Mutating a minibinder against a Holophagaceae AbiEii/AbiGii toxin family nucleotidyl transferase

Target sequence: MLDARLVAHLSDRKASFCLIGGLGLAAWGVARYTADADLLTLDARVLEPAFWADWDEGLPRITKGDVDDPLGGVVRFPGPPRQDLILGRGAAARIALDTSERSEAFPCPVASPLGLILLKLEASSPQDAADILALLGNAGALGRPSLKDDVAAAVPRLTREAQAFWSKVSSL

Starting binder, 77 residues: GKENLEFYEKVKEEVKEEVLKELEEDEKEDKEKVEELYEEYAKLVEEEVKNNKLSEKEIVRKLKKPARKSRYMHKII

A model of the two together, with the target as the first chain:
């Protein structure tokens, strides 16, 4: 479950963020079981302990990524329910935030279907392939007939691994 | 050849053990996801070993990226 206090904390400090992961998928009609709430940001202040100094439940666990890691870091709030705030890197994270949309289902912006697909292309797992195909299959019902073309236009900005993964997934 | 694939398999298992060992107490529920993702990412290195002559140092180096990637990217899934 998403904690409204976390949303307020980020909003009060003007940290841009959006919902991703299983809850993000659910916002777009792709339901699968998830126990966690996952948020994405590009605001590096979230990795600083001082950013959380007045967090009611004490300091969350902060893991910083090295310069070569695919994520900038992770801020973990123990549960139940567990919540992860992910400091993203690269074009997929930027697009996911820049194209995020208001949701009636959740009290925060949600990564767009385009953004979710690009993030999943970078993760490149079999589950990600299934999620991508489900989002693409739902594009018509979502009123987004250009979704596949929008993904294809953005893919050159992704890692080579993600580009190769798109070639595989899009040929199915 | 076969000698390189045996070395690859040995190092892959050693790296997998290290990744899983480094998971924090509150990440133990993620162990299966990390392991599955690591195995998936390591397949690209396995294909290179099968199709190319790689030195032992190159095999070790190439398995570092799957290790780092699996530790983080399972959170995106």
């Amino acid at each position: 479950m998403l904690d409204a206090r976390l949303v307020a904390h980020l909003s009060d400090r003007k940290a841009s963020f959006c919902l991703i992961g299983g809850l993000g998928l659910a916002a777009w009609g792709v339901a699968r079981y998830t126990a966690d709430a996952d948020l994405l940001t590009l605001d590096a202040r979230v990795l600083e302990p001082a950013f959380w100094a007045d967090w009611d439940e004490g300091l969350p666990r902060i893991t910083k990524g090295d310069v070569d890691d695919p994520l900038g870091g992770v801020v973990r709030f123990p549960g139940p329910p567990r919540q992860d705030l992910i400091l993203g890197r690269g074009a997929a994270a930027r697009i996911a935030l820049d194209t995020s949309e208001r949701s009636e289902a959740f009290p925060c912006p949600v990564a767009s279907p385009l953004g979710l697909i690009l993030l999943k292309l970078e993760a490149s797992s079999p589950q990600d392939a299934a999620d991508i195909l489900a989002l693409l299959g739902n594009a018509g019902a979502l009123g987004r007939p250009s979704l596949k073309d929008d993904v294809a236009a953005a893919v050159p900005r992704l890692t080579r691994e993600a580009q190769a993964f798109w070639s595989k997934v899009s040929s199915l | 050849g076969k000698e390189n694939l045996e070395f690859y398999e040995k190092v892959k298992e050693e790296v997998k053990e290290e990744v899983l060992k480094e998971l924090e107490e509150d990440e133990k529920e993620d162990k299966e996801k990390v392991e599955e993702l690591y195995e998936e990412y390591a397949k690209l290195v396995e294909e290179e070993v099968k199709n190319n002559k790689l030195s032992e140092k190159e095999i070790v180096r190439k398995l570092k990226k799957p290790a780092r990637k699996s530790r983080y990217m399972h959170k995106i899934i």

The site had a basic side, with the target's R61, R76 and R82, facing a loop and the second helix of the binder. The binder's third helix lay along the target's D69–L71 loop, V74 and a helical stretch around L119 and A123. All structures and outcomes here were computed, not measured. Each design was compared with the reference, the best binder so far, and mutated residues are always the binder's.

The first design was Y41I, in the second helix. The tyrosine had rested on the target's A123 and hydrogen-bonded to its backbone. The call for Y41I was that predicted binding went sharply down. No reliable pose emerged, perhaps because isoleucine has neither the reach nor the hydroxyl for that bond.

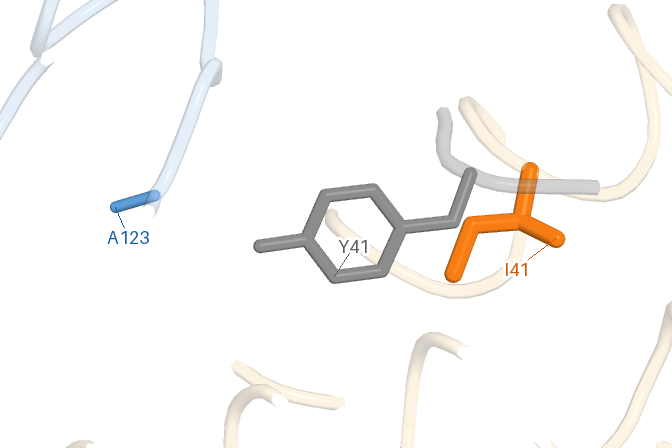
Y41I, overlaid on the earlier pose near target A123, with the old side chain gray, the new one orange and target residues blue. In every panel, a dashed line is a polar contact in that particular model; the description keeps to bonds found in a majority of the models.

I77V shortened the C-terminal residue, which had touched the target's S125 and Q127. The result was a gain in predicted binding, and this became the reference. Valine kept those neighbors and added D128, while the binder's I76 formed a backbone hydrogen bond to target K120 and its E27 paired with target R61. The smaller side chain may have let the terminus settle closer.

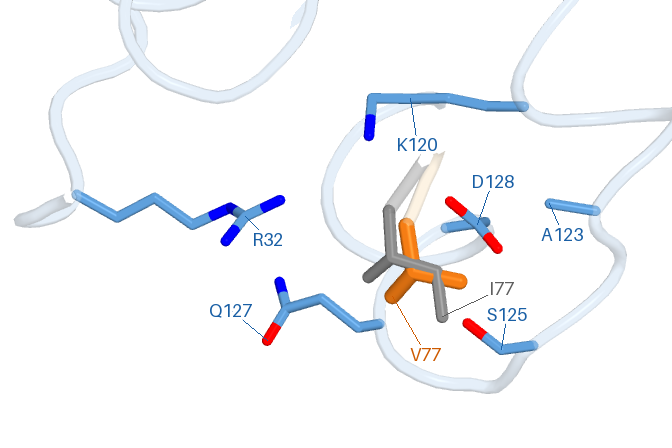
I77V with target K120, S125, Q127 and D128.

E27L replaced that loop glutamate, now lying against the target's R61 in a salt bridge. It greatly weakened the modelled interaction. The binder could not be placed with confidence; leucine probably suited these positively charged surroundings poorly.

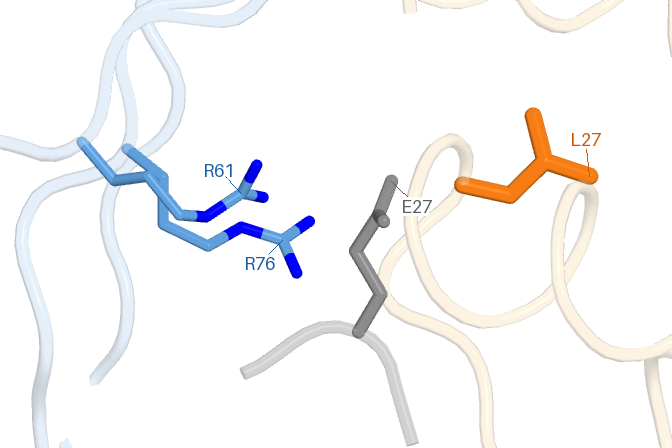
E27L, overlaid on the earlier pose, with target R61 and R76.

Y72E changed a third-helix tyrosine that covered the target's D69, P70 and L71. As far as predicted binding went, it was highly detrimental, leaving no dependable pose. Losing the ring and bringing a negative charge near D69 could both have contributed.

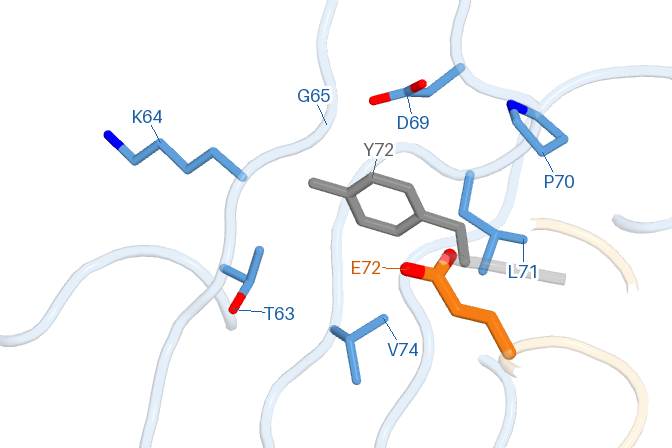
Y72E with target D69, P70, L71 and V74.

The next design combined E40D and I76A. E40 had leaned on the target's P126, while I76 sat against L119 and A123 and bonded to K120 through its backbone. Put simply, this binder was predicted to stick far less tightly. Its placement was uncertain. Both mutations shortened a contacting side chain, and their effects could not be separated.

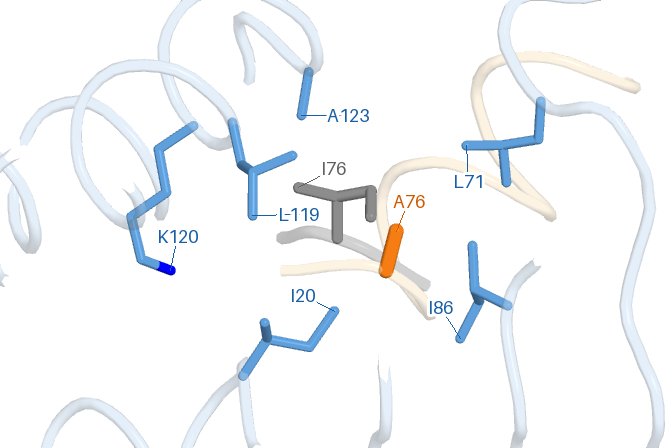
I76A with target L71, I86, L119, K120 and A123.

E27D with I76L kept each residue's chemistry but altered its shape, at the bridge to target R61 and the contact with target L119 and A123. The call was that computed binding went down. D27 found no lasting partner, and L76 touched the target's I86 in place of its former neighbors. The binder's E24 also lost its packing against R61, and its E29 a bridge to R82. Shorter reach at 27, different branching at 76, or both may have been responsible.

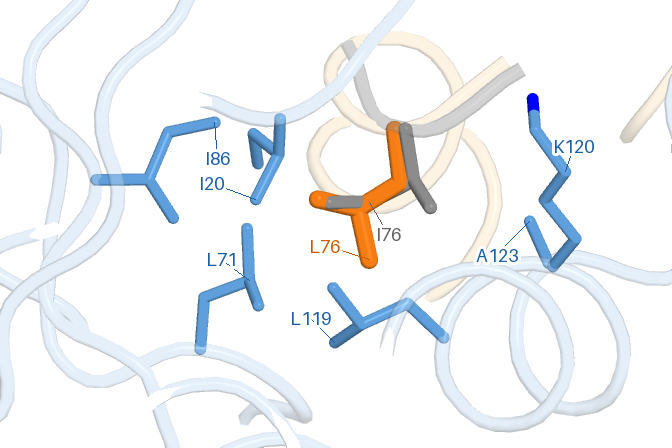
I76L with target I86, L119, K120 and A123.

Y72W enlarged the ring over the target's D69, P70 and L71. Predicted binding showed a gain, and the mutation joined I77V in the reference. Tryptophan kept those contacts, spread onto T63, K64, G65, G73 and V74, and hydrogen-bonded to D69. The broader coverage seemed to outweigh losses elsewhere: binder Y41 no longer packed against target A123, and E27 left target R61, although E24 gained a bridge to it.

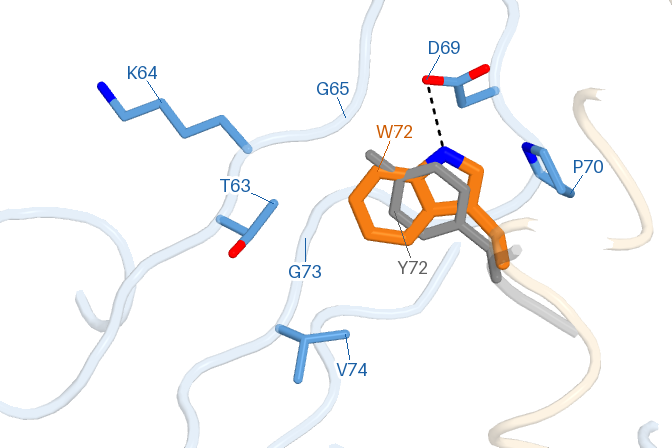
Y72W with target T63, K64, G65, D69, P70, G73 and V74.

D30G removed a second-helix aspartate that bridged the target's R76 and R82. It severely weakened the predicted interaction, and no convincing pose remained. Glycine offers the arginines no charge and may also have loosened the helix.

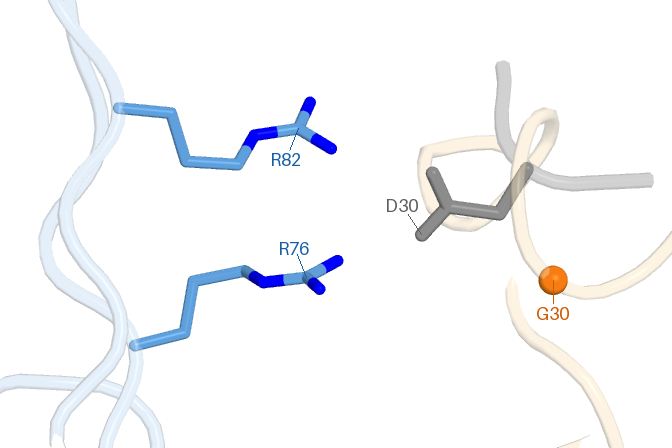
D30G with target R76 and R82.

D26Q and W72L came together. D26 had paired with the target's R61 and made a backbone hydrogen bond to R76, while W72 covered the surface around target P70. For modelled binding, the pair was strongly detrimental. Without a trustworthy pose or either mutation alone, the lost charge and the lost ring both remained plausible causes.

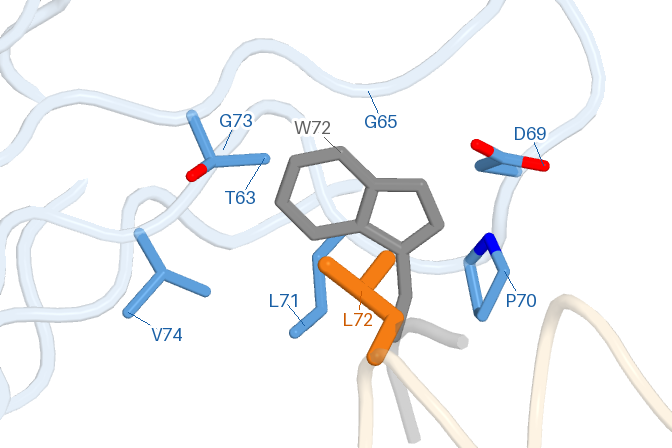
W72L with target T63, G65, D69, P70, L71 and V74.

E24M replaced another loop glutamate, which lay against the target's R61 and formed a salt bridge with it. The binder was expected to stick much less tightly. It had no well-defined placement, which suggested that the loop benefited from negative charge here, or simply from a polar residue.

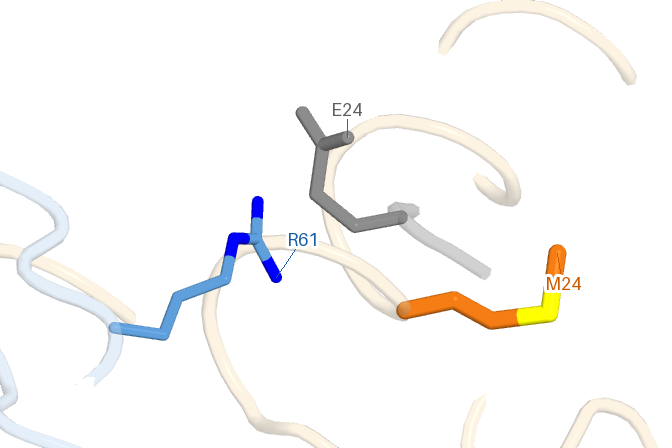
E24M, overlaid on the earlier pose, with target R61.

E29V changed a second-helix glutamate that touched and bridged the target's R82. Here the call was a steep fall in predicted binding. The pose was unresolved. Valine removes the charge and, being beta-branched, is a poorer helix former; either could have mattered.

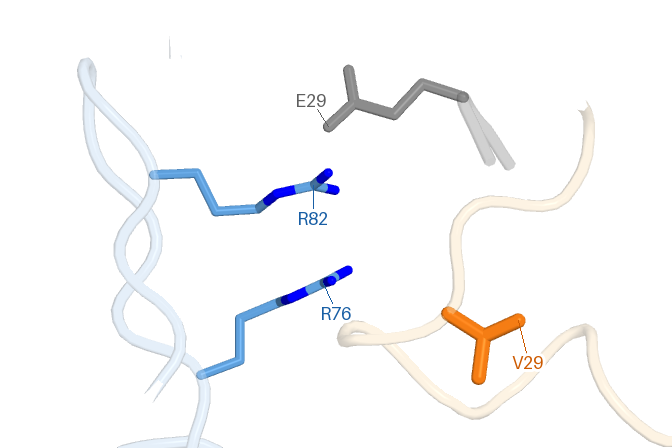
E29V, overlaid on the earlier pose, with target R76 and R82.

E40G took away the side chain resting on the target's P126. The result was a loss of predicted binding relative to the reference. Glycine made no persistent contact, and although the binder's L37 picked up target S125, that apparently did not compensate for uncovering the proline or making the helix more flexible.

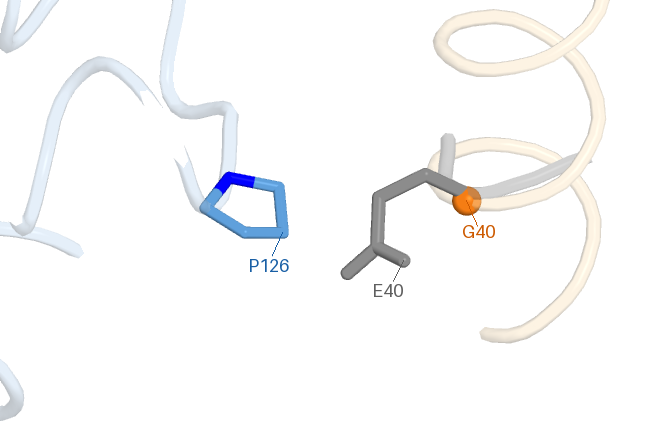
E40G with target P126.

K75M neutralized a third-helix lysine that touched the target's V74 and sat near the like charge of R76. It left the modelled interaction essentially alone and was not carried forward. Methionine kept V74 and added I86, while binder E29 stopped packing against target R82. Removing the charge and adding a little nonpolar contact seemed insufficient for a gain.

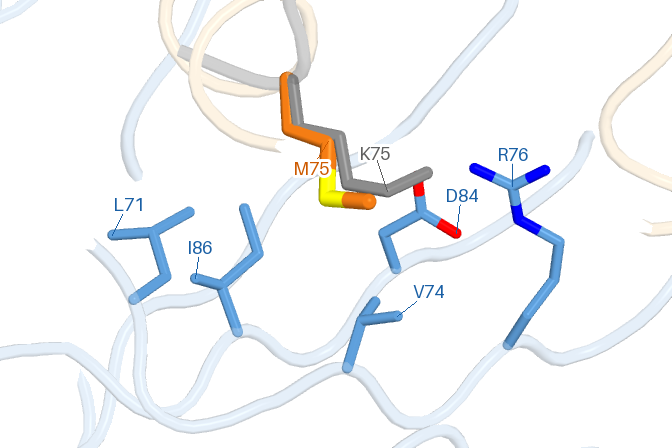
K75M with target V74, R76 and I86.

D30E with K75F lengthened the acid bridging the target's R76 and R82 and put a ring in place of the lysine beside V74. For predicted binding, the combination was beneficial, and it became the reference. E30 kept both bridges and also lay against R76, while F75 contacted V74, R76, D84 and I86. The binder's loop contacts shifted: E27 bridged R61 and R76, E24 lost its bridge, and D26 lost its packing on R61 and its backbone bond to R76. Fuller coverage around R76 may explain the gain, but neither mutation could be credited alone.

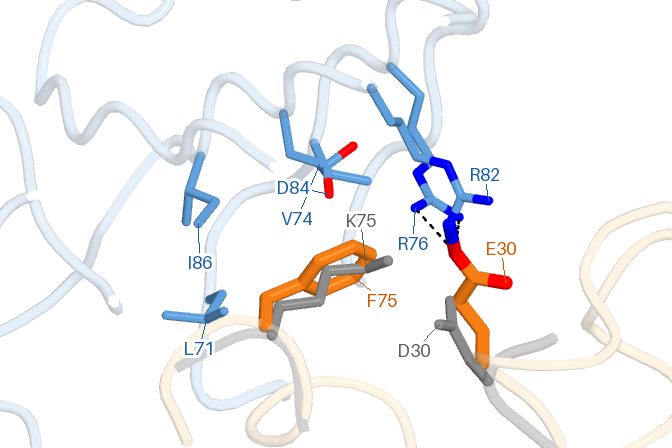
K75F and D30E with target V74, R76, R82, D84 and I86.

E40L put a nonpolar side chain where glutamate rested on the target's P126. The binder was predicted to stick about as before, so the reference stood. Leucine touched both S125 and P126. Taken with the glycine result, this suggested that the position needed some bulk more than it needed charge.

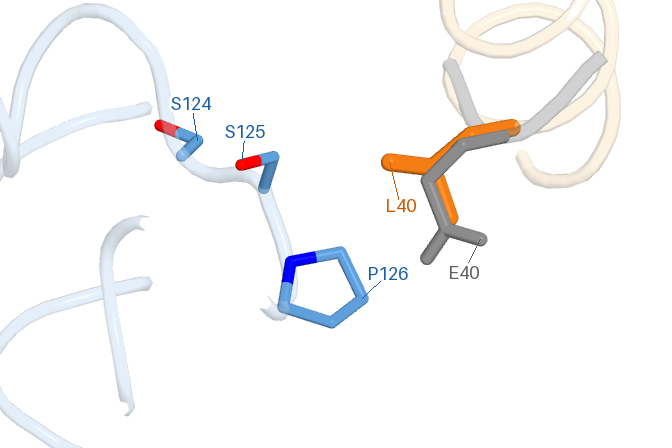
E40L with target S124, S125 and P126.

The best design overall carried D30E, Y72W, K75F and I77V. It had a confidently modelled interface and far better predicted binding than the start.

Final sequence: GKENLEFYEKVKEEVKEEVLKELEEDEKEEKEKVEELYEEYAKLVEEEVKNNKLSEKEIVRKLKKPARKSRWMHFIV

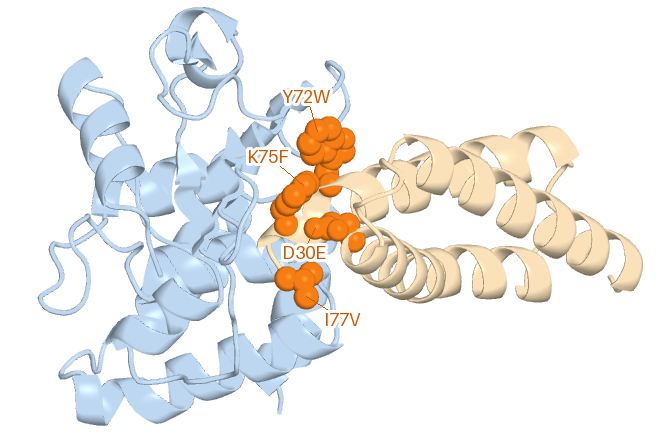
The final complex, with the target pale blue, the binder pale orange and the side chains that differ from the start as orange spheres.

For this target, the predictions favor an acidic face opposite R61, R76 and R82, supplied by binder E24, D26, E27 and E30, with E29 nearby. Individual bridges came and went, and E29 was absent from the final interface, so the overall charge may matter more than any one pairing. On the binder's third helix they favor a large aromatic at 72 over the target's D69–L71 loop, phenylalanine at 75 (tested only alongside E30), isoleucine kept at 76 against target L119 and A123, and a compact valine at 77. On the second helix they favor tyrosine at 41, bonding to the backbone of target A123, and glutamate or leucine at 40 to cover target P126. They argue against uncharged replacements in the acidic face, glycine at 30 or 40, and giving up the ring at 41 or 72.